# Fitting a nanobody to the TipAS antibiotic-recognition domain

The target, a bacterial TipAS antibiotic-recognition domain-containing protein: MHKLSKEYLAECVQALDIEQTDSLSSTDNWAHVNKTLVHQDWDILYKKLAEYVDETAVNNESVQALMKEHFEIACRFYIPSKKAYIGMAIFYNQNEDMKKFHNSYHPAMVEYLGDAIVYYADNNL

The starting nanobody: QLQLVESGGGLVQAGGSMRLSCAASRNIIDYEVGWHRQAPGKQRELVAKIYRTDIYYADSVKGRFTISRDNTKNTVYLQMNSLKVEDTAVYYCAALLIMELIEYWGQGTQVTVSS

This is the structural model for those sequences.
């Protein structure tokens, strides 16, 4: 993630928490979501993204096209605000399980993905 | 790796009460935590789940079971009242990151309700 203020990061974490909680409450805990298909689509996306991590900046057009797909997969649950989507990047980088999961695709994936999320959010949301 | 340990199961007469505990090895505030049960010869079923302040109960237990969370102890409880013979099952605790499809399961605790 870029140099974001501690205050802004806290706002993003709060936005994620509020929006996920409201969405779970209003949708019978995401009963409309096909978990198997989400898992398959995320796996395909992360395998493609892993090919860019070592040599490609997050602002690259191909990387940002993958980030559009990442955002659209997240939208199957609910449409995150800019802050909530950045909050996902923070959560991925701070949670031990999320770090291990993402880094199974590439050792630097969770940090790269976090930076890519911030760039996408700043430019599209 | 997140570890979940269930306790509190055992034998109880119909109409009785029992409290199950699910102790987590670390902070679980970000997880949806649920109790599931599996009776002999049946599919595992969701009984109750909690995420932050959002709580769900299966219709078969609504009004009799209460789920609660103590984040200072990393523990989730299932209070079971007015127990019926059909509540007999192995009860499992699960912690889930729903969006990322990551889940952890305990090893289960037996609850036996005798008539």
């Amino acid at each position: 993630m870029h140099k974001l203020s501690k205050e802004y990061l806290a706002e993003c974490v709060q936005a994620l928490d509020i929006e996920q909680t409201d969405s779970l409450s209003s949708t019978d805990n995401w009963a409309h979501v096909n978990k198997t298909l989400v898992h398959q689509d995320w796996d395909i996306l992360y395998k493609k993204l892993a090919e860019y991590v070592d040599e490609t900046a997050v602002n690259n057009e191909s990387v940002q096209a993958l980030m559009k797909e990442h955002f659209e997969i997240a939208c199957r649950f609910y449409i995150p605000s800019k802050k909530a989507y950045i909050g996902m990047a923070i959560f991925y980088n701070q949670n031990e399980d999320m770090k291990k999961f993402h880094n199974s695709y590439h050792p630097a994936m969770v940090e790269y993905l976090g930076d890519a999320i911030v760039y996408y959010a700043d430019n599209n949301l | 790796q997140l570890q979940l340990v269930e306790s509190g199961g055992g034998l109880v007469q119909a109409g009785g009460s029992m409290r199950l505990s699910c102790a987590a090895s670390r902070n679980i505030i970000d997880y949806e935590v649920g109790w599931h049960r599996q009776a002999p010869g049946k599919q595992r079923e969701l009984v109750a789940k909690i995420y932050r302040t959002d709580i769900y109960y299966a219709d078969s237990v609504k009004g009799r079971f209460t789920i609660s969370r103590d984040n200072t102890k990393n523990t989730v409880y299932l209070q079971m009242n007015s127990l019926k013979v059909e509540d007999t099952a192995v009860y499992y605790c699960a912690a889930l990151l729903i969006m990322e499809l990551i889940e952890y399961w305990g090893q289960g605790t037996q609850v036996t309700v005798s008539s």

Residues are numbered sequentially along each chain, without an antibody numbering scheme.

The site is mostly helical. The binder's CDR3 sets L97, I98 and M99 against a hydrophobic patch that includes target L24, W30, W42, F77, F91 and M98. At one edge, CDR1 makes polar contacts with target N95 and D97. At another, CDR2 meets target D17 and Q20.

All structures and outcomes here come from computer prediction, with nothing measured in an assay. Each design is made from, and compared with, the best so far, called the incumbent.

## The CDR3 core and its flanking loops

What happens when M99D and I102L enter CDR3 together? The design underperforms in silico, and the starting nanobody remains the incumbent. Binder M99 lies against target W30, W42 and F77, and binder I102 against target F101. The variant cannot be placed reliably, so its contacts are unknown. Burying a charged aspartate among aromatic rings is a plausible cost, though I102L may contribute.

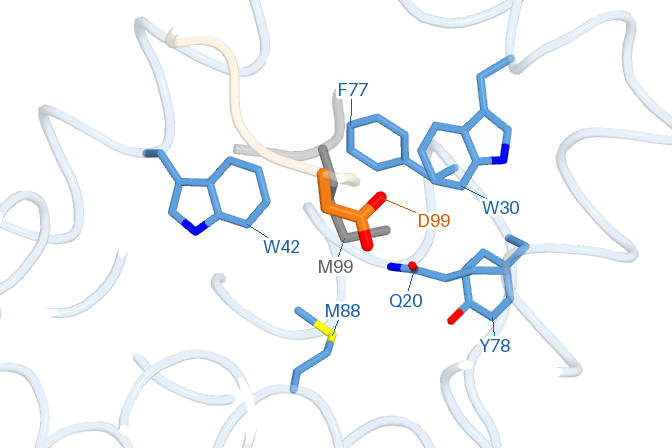
M99D laid onto the earlier pose near target W30, W42 and F77, with the old side chain gray, the new one orange and target residues blue. Dashes in these pictures mark polar contacts in a single prediction; the text goes by what most predictions agree on, which may be fewer bonds.

How does D30L in CDR1 fare alongside K49Q in CDR2? The pair is predicted to be deleterious and is dropped. Binder D30 rests on target F91, while binder K49 only grazes target N29. Leucine might seem a natural neighbor for phenylalanine, but the model finds no dependable arrangement, and the contacts leave the loss unexplained.

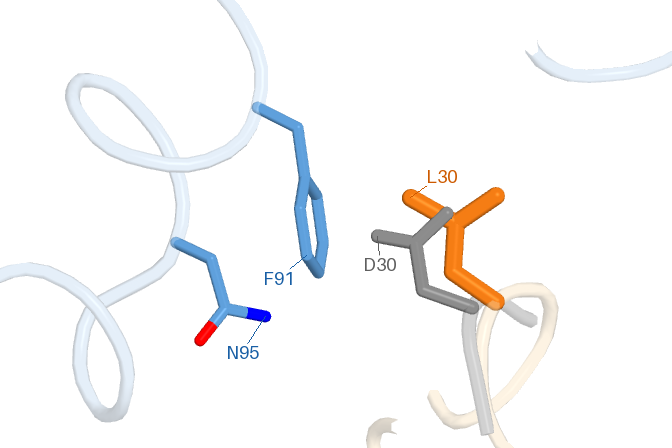
D30L laid onto the earlier pose beside target F91 and N95.

What do the smaller side chains of D54S and Y104T do? They are predicted to be neutral, so the incumbent stays. Binder position 54 skims target L24 and S25 before and after. T104 gives up the tyrosine's hydrogen bond and packing with target D97, and binder Y31 loses its bond to target N95. These edge contacts appear dispensable, unless the serine compensates for them.

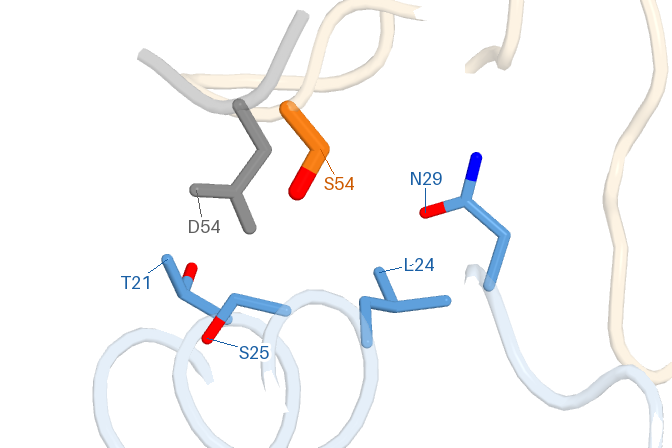
D54S with target T21, L24, S25 and N29.

Does leucine suit the edges, as Y31L and D54L? This design comes out behind in the prediction and is set aside. Leucine cannot make the hydrogen bonds that binder Y31 offers target N95 and D97, whereas binder D54 has little contact to lose. That casts suspicion on Y31L, but the variant's placement is uncertain and neither substitution is tested alone.

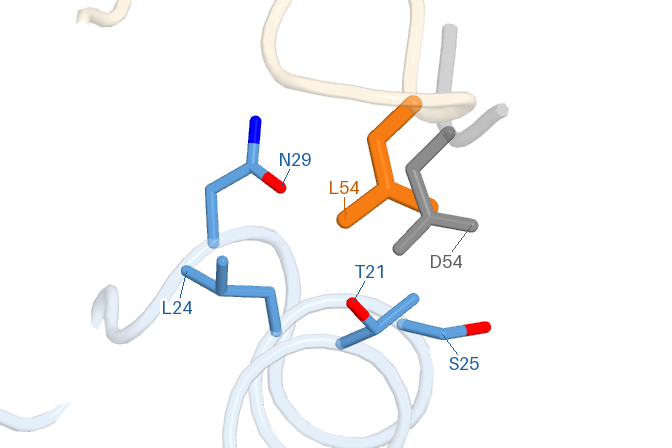
D54L with target T21, L24, S25 and N29.

What follows from R26M with M99Y? By the model, the nanobody is less likely to bind, and neither is kept. Methionine cannot form binder R26's salt bridge with target D97, and tyrosine puts a rigid ring where flexible M99 fits among the target's aromatics. Either could matter, and no trustworthy pose emerges to distinguish them.

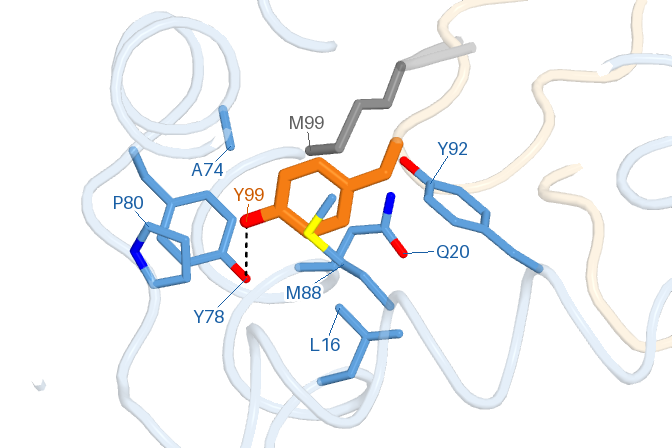
M99Y among target L16, Q20, A74, Y78, M88 and Y92.

Does moving a side-chain branch, with I98L alone, make a difference? It is predicted to be beneficial, and this design becomes the incumbent. Both isomers contact target L24 and W30. With the same partners and the same size, the gain probably reflects shape: leucine branches farther from the backbone and may settle more comfortably.

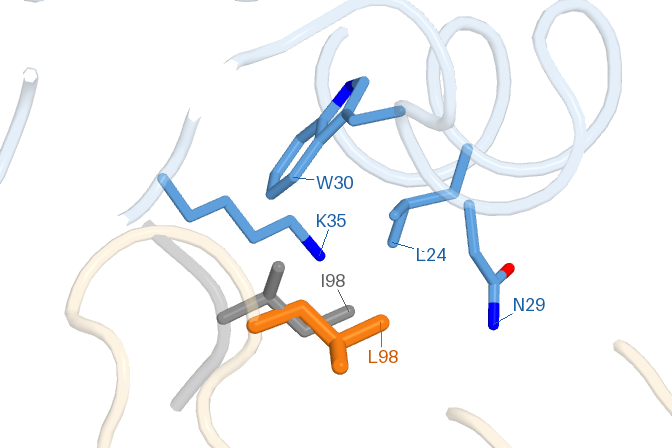
I98L beside target L24, N29, W30 and K35.

## The CDR2 edge

How does CDR2 respond to R52N and D54A? The design outperforms the incumbent in silico, and both substitutions carry forward. Binder position 52 trades a salt bridge with target D17 for a hydrogen bond to target T21, and binder Y51 gains a bond to target D17. Binder D54, which by now bonds to target S25, gives way to an alanine in only faint contact. Smaller, uncharged residues may let the loop seat better, though the credit cannot be divided.

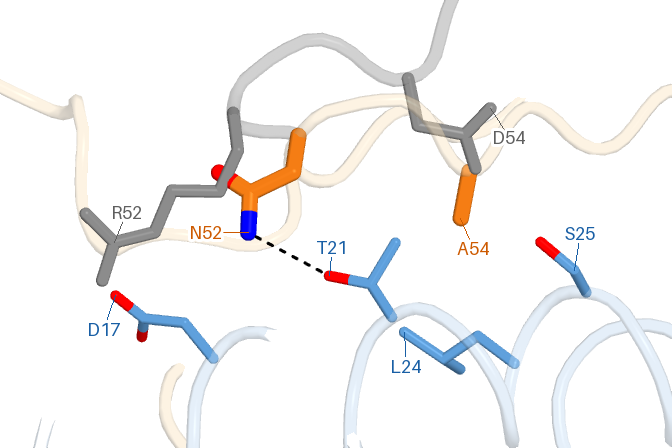
R52N and D54A with target D17, T21, L24 and S25.

## The hydrophobic patch and its neighbors

What is the effect of E32T with L98V? It is predicted to be deleterious, leaving the incumbent in place. In that incumbent, binder L98 is now modelled against target L16, M88, F91, Y92 and M98, of which valine keeps only F91. Binder position 32 is marginal to the interface in both designs, so valine's shorter reach is the likelier cause.

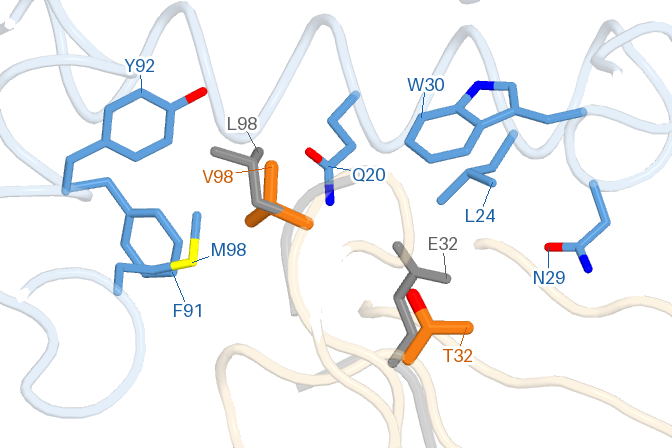
L98V and E32T with target L24, W30, F91, Y92 and M98.

What if L98V accompanies the bulkier M99W? The design falls far behind in the prediction and is discarded. Binder V98 touches only target W30. The new tryptophan reaches target L16, Q20 and P80, but loses methionine's packing with target W30, W42 and F77 and its backbone hydrogen bond to target H39. Binder E100 gains bonds to target Y46 and Y92, while binder Y51 loses target D17. The loop seems to rearrange, with new contacts that do not repay the old.

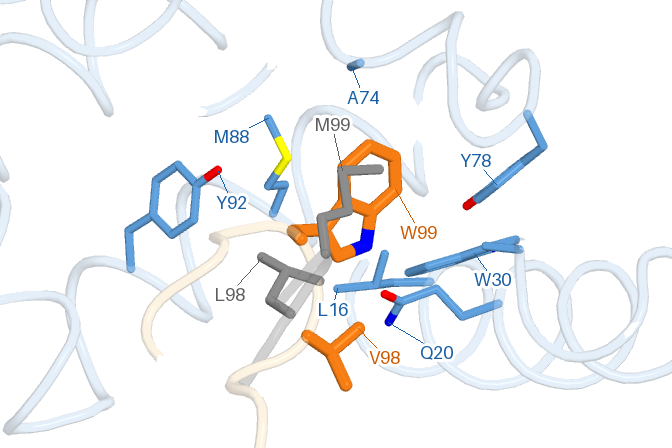
M99W and L98V with target L16, Q20, W30, Y78 and M88.

How do the conservative substitutions L98I and L101V perform? They underperform by a wide margin in silico and are not retained. Binder I98 sits at target Q20 and W30, away from the group around target F91. Binder V101 keeps target H39 but loses leucine's reach to target W42, M98 and F101. Neighboring binder M99 and I102 also shed packing, suggesting that the pair disturbs the wider loop.

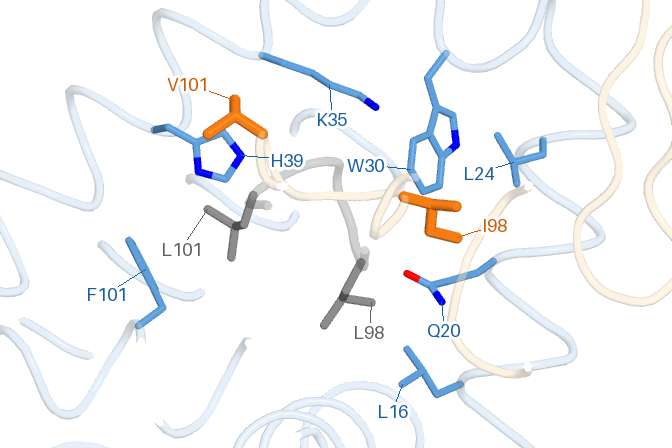
L98I and L101V with target Q20, W30, K35, H39 and F101.

Where does Y51L with L97V land? It comes out behind in the prediction, so the incumbent holds. Binder V97 still meets target F91 and M98. Binder L51 keeps target L24 but loses tyrosine's hydrogen bond to target D17 and its packing with target Q20 and T21. Although binder A54 picks up target T21, the missing tyrosine is the more evident explanation.

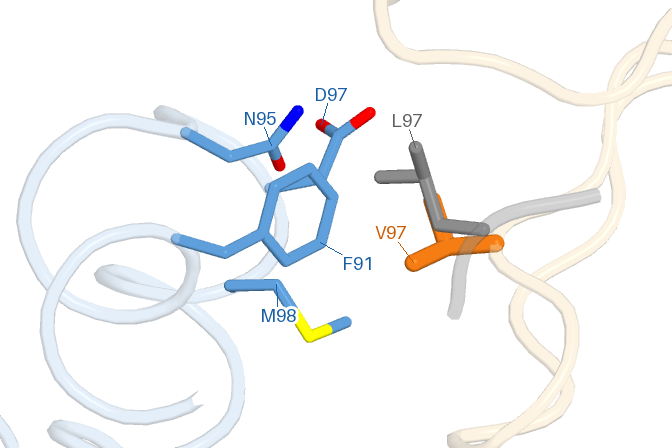
L97V beside target F91, N95, D97 and M98.

Can leucine stand in for methionine, as M99L? By the model, this design is far less likely to bind, and M99 stays. Leucine moves to target L16, M88, F91 and Y92, leaving target W30, W42 and F77 and the backbone bond to target H39. Binder E100 gains contacts with target W42 and Y46 without rescuing the result. This lone substitution suggests that hydrophobicity is not enough, and that methionine's long, unbranched shape matters.

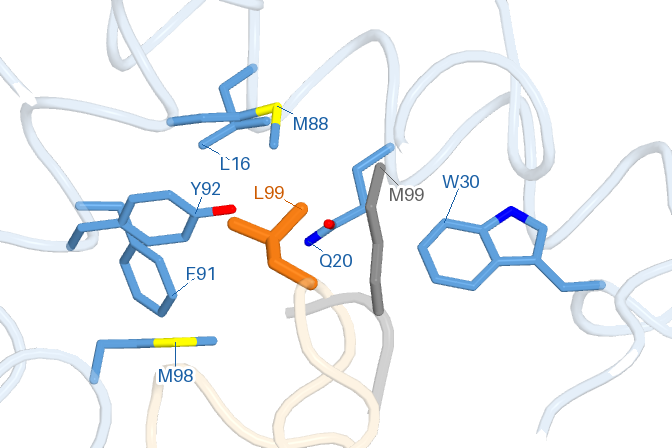
M99L among target L16, W30, M88, F91 and Y92.

What comes of N52R together with L101S? The design finishes level in the prediction and is not adopted. Binder R52 restores the salt bridge with target D17, while binder Y51 loses its bond there. Binder S101 exchanges leucine's packing for a hydrogen bond to target H39, and binder L98 gains a backbone bond to target K35. Polar contacts may replace packing at position 101, or the two substitutions may offset each other.

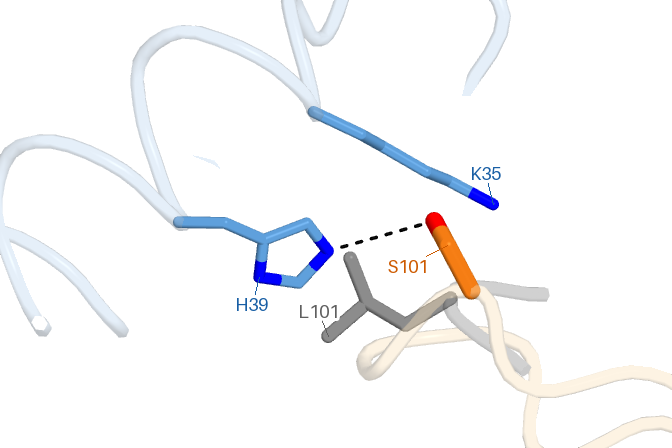
L101S near target K35 and H39, with the old binder laid onto the new pose.

How does the other branched isomer fare, as M99I? It is predicted to be deleterious and is passed over. Isoleucine preserves contact with target W30, W42 and F77 and the backbone bond to target H39, but no longer reaches target A74, Y78 or M88. Filling part of methionine's space may explain why it costs less than leucine does.

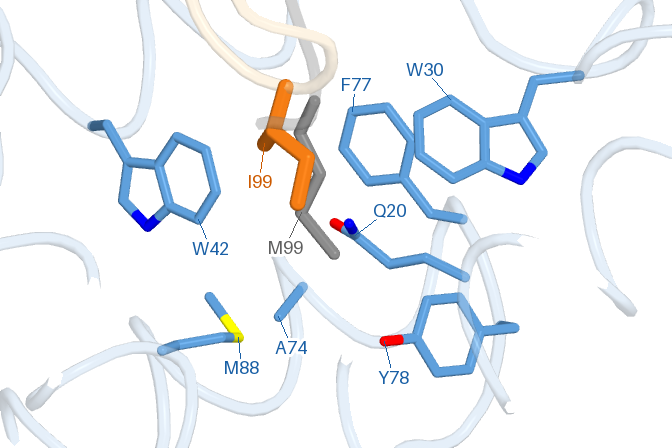
M99I among target W30, W42, A74, F77, Y78 and M88.

What does L97Y do when paired with L98I? The design underperforms severely in silico, and the incumbent is unchanged. Binder L97 and L98 both lean on target F91 and M98, but their replacements cannot be located with confidence. Tyrosine may be too bulky here, and L98I reverses a substitution that the model favors on its own.

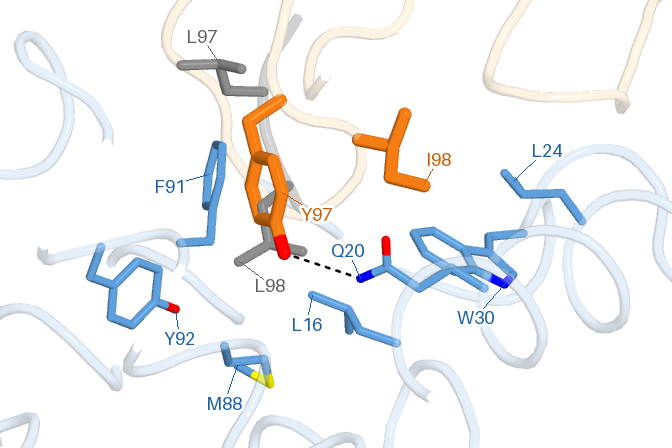
L98I and L97Y with target L16, L24, W30, M88, F91 and Y92.

## The charged rim

How does the rim take D30W and N52E? The pair is predicted to be strongly deleterious and is dropped. In the incumbent, binder D30 touches target F91 and binder N52 bonds to target T21. The variant has no reliable pose, so any reason is tentative: glutamate could repel target D17, and tryptophan could crowd the CDR1 edge.

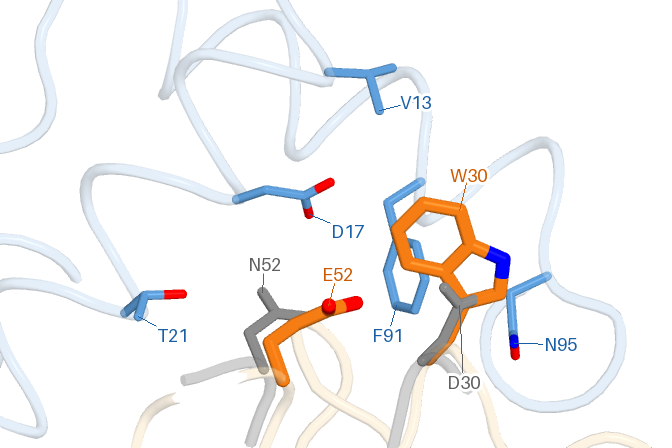
D30W and N52E laid onto the earlier pose near target D17, T21, F91 and N95.

What happens with L96E and L97I in CDR3? The design comes out far ahead in the prediction and becomes the incumbent. Binder L96 has no consistent partner on the target, whereas E96 forms a salt bridge with target K35. Binder I97 keeps leucine's contacts with target F91 and M98. Nearby, binder E100 gains a hydrogen bond to target Y92, though binder M99 loses target Y78. The new charge pair is the likeliest source of the gain, but I97 may share in it.

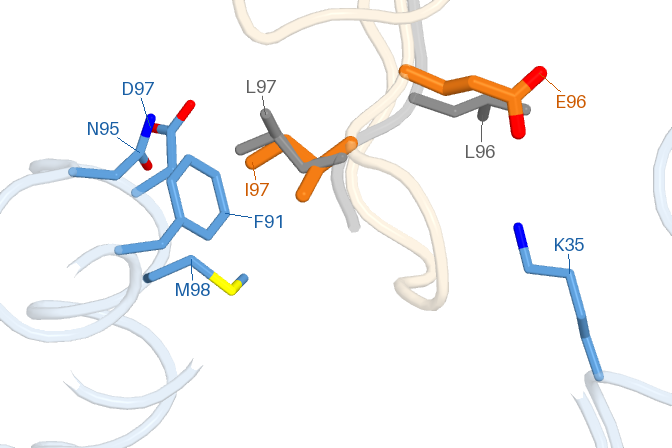
L97I and L96E with target K35, F91, N95, D97 and M98.

## The whole interface

The best design overall carries R52N, D54A, L96E, L97I and I98L. It far outperforms the start in silico, and its interface is predicted with confidence.

Its sequence: QLQLVESGGGLVQAGGSMRLSCAASRNIIDYEVGWHRQAPGKQRELVAKIYNTAIYYADSVKGRFTISRDNTKNTVYLQMNSLKVEDTAVYYCAAEILMELIEYWGQGTQVTVSS

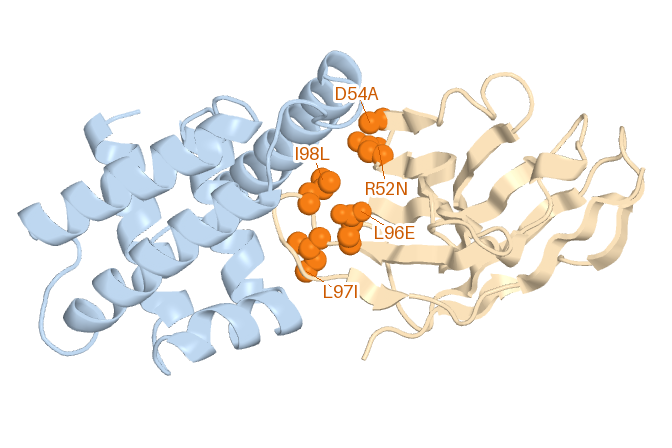
The final complex, with the target pale blue, the binder pale orange and side chains that differ from the start as orange spheres.

The predictions favor a CDR3 shaped closely to the target's hydrophobic patch. The clearest preferences, each tested alone, are flexible methionine at binder position 99, against target W30, A74, F77 and M88, and leucine over isoleucine at 98. Paired substitutions support a medium aliphatic residue at 97 and glutamate at 96, opposite target K35.

In CDR2, the model favors tyrosine at 51 and asparagine at 52, hydrogen bonding around target D17 and T21, with a small residue at 54. Binder positions 101 and 104 appear to allow some polar alternatives.

The predictions argue against branched, aromatic or charged replacements for binder M99, and against valine or isoleucine at 98. With less certainty, since these changes come only in pairs, they also disfavor a bulky ring at 97, valine at 101, glutamate at 52 and hydrophobic replacements for the binder's R26, D30 and Y31.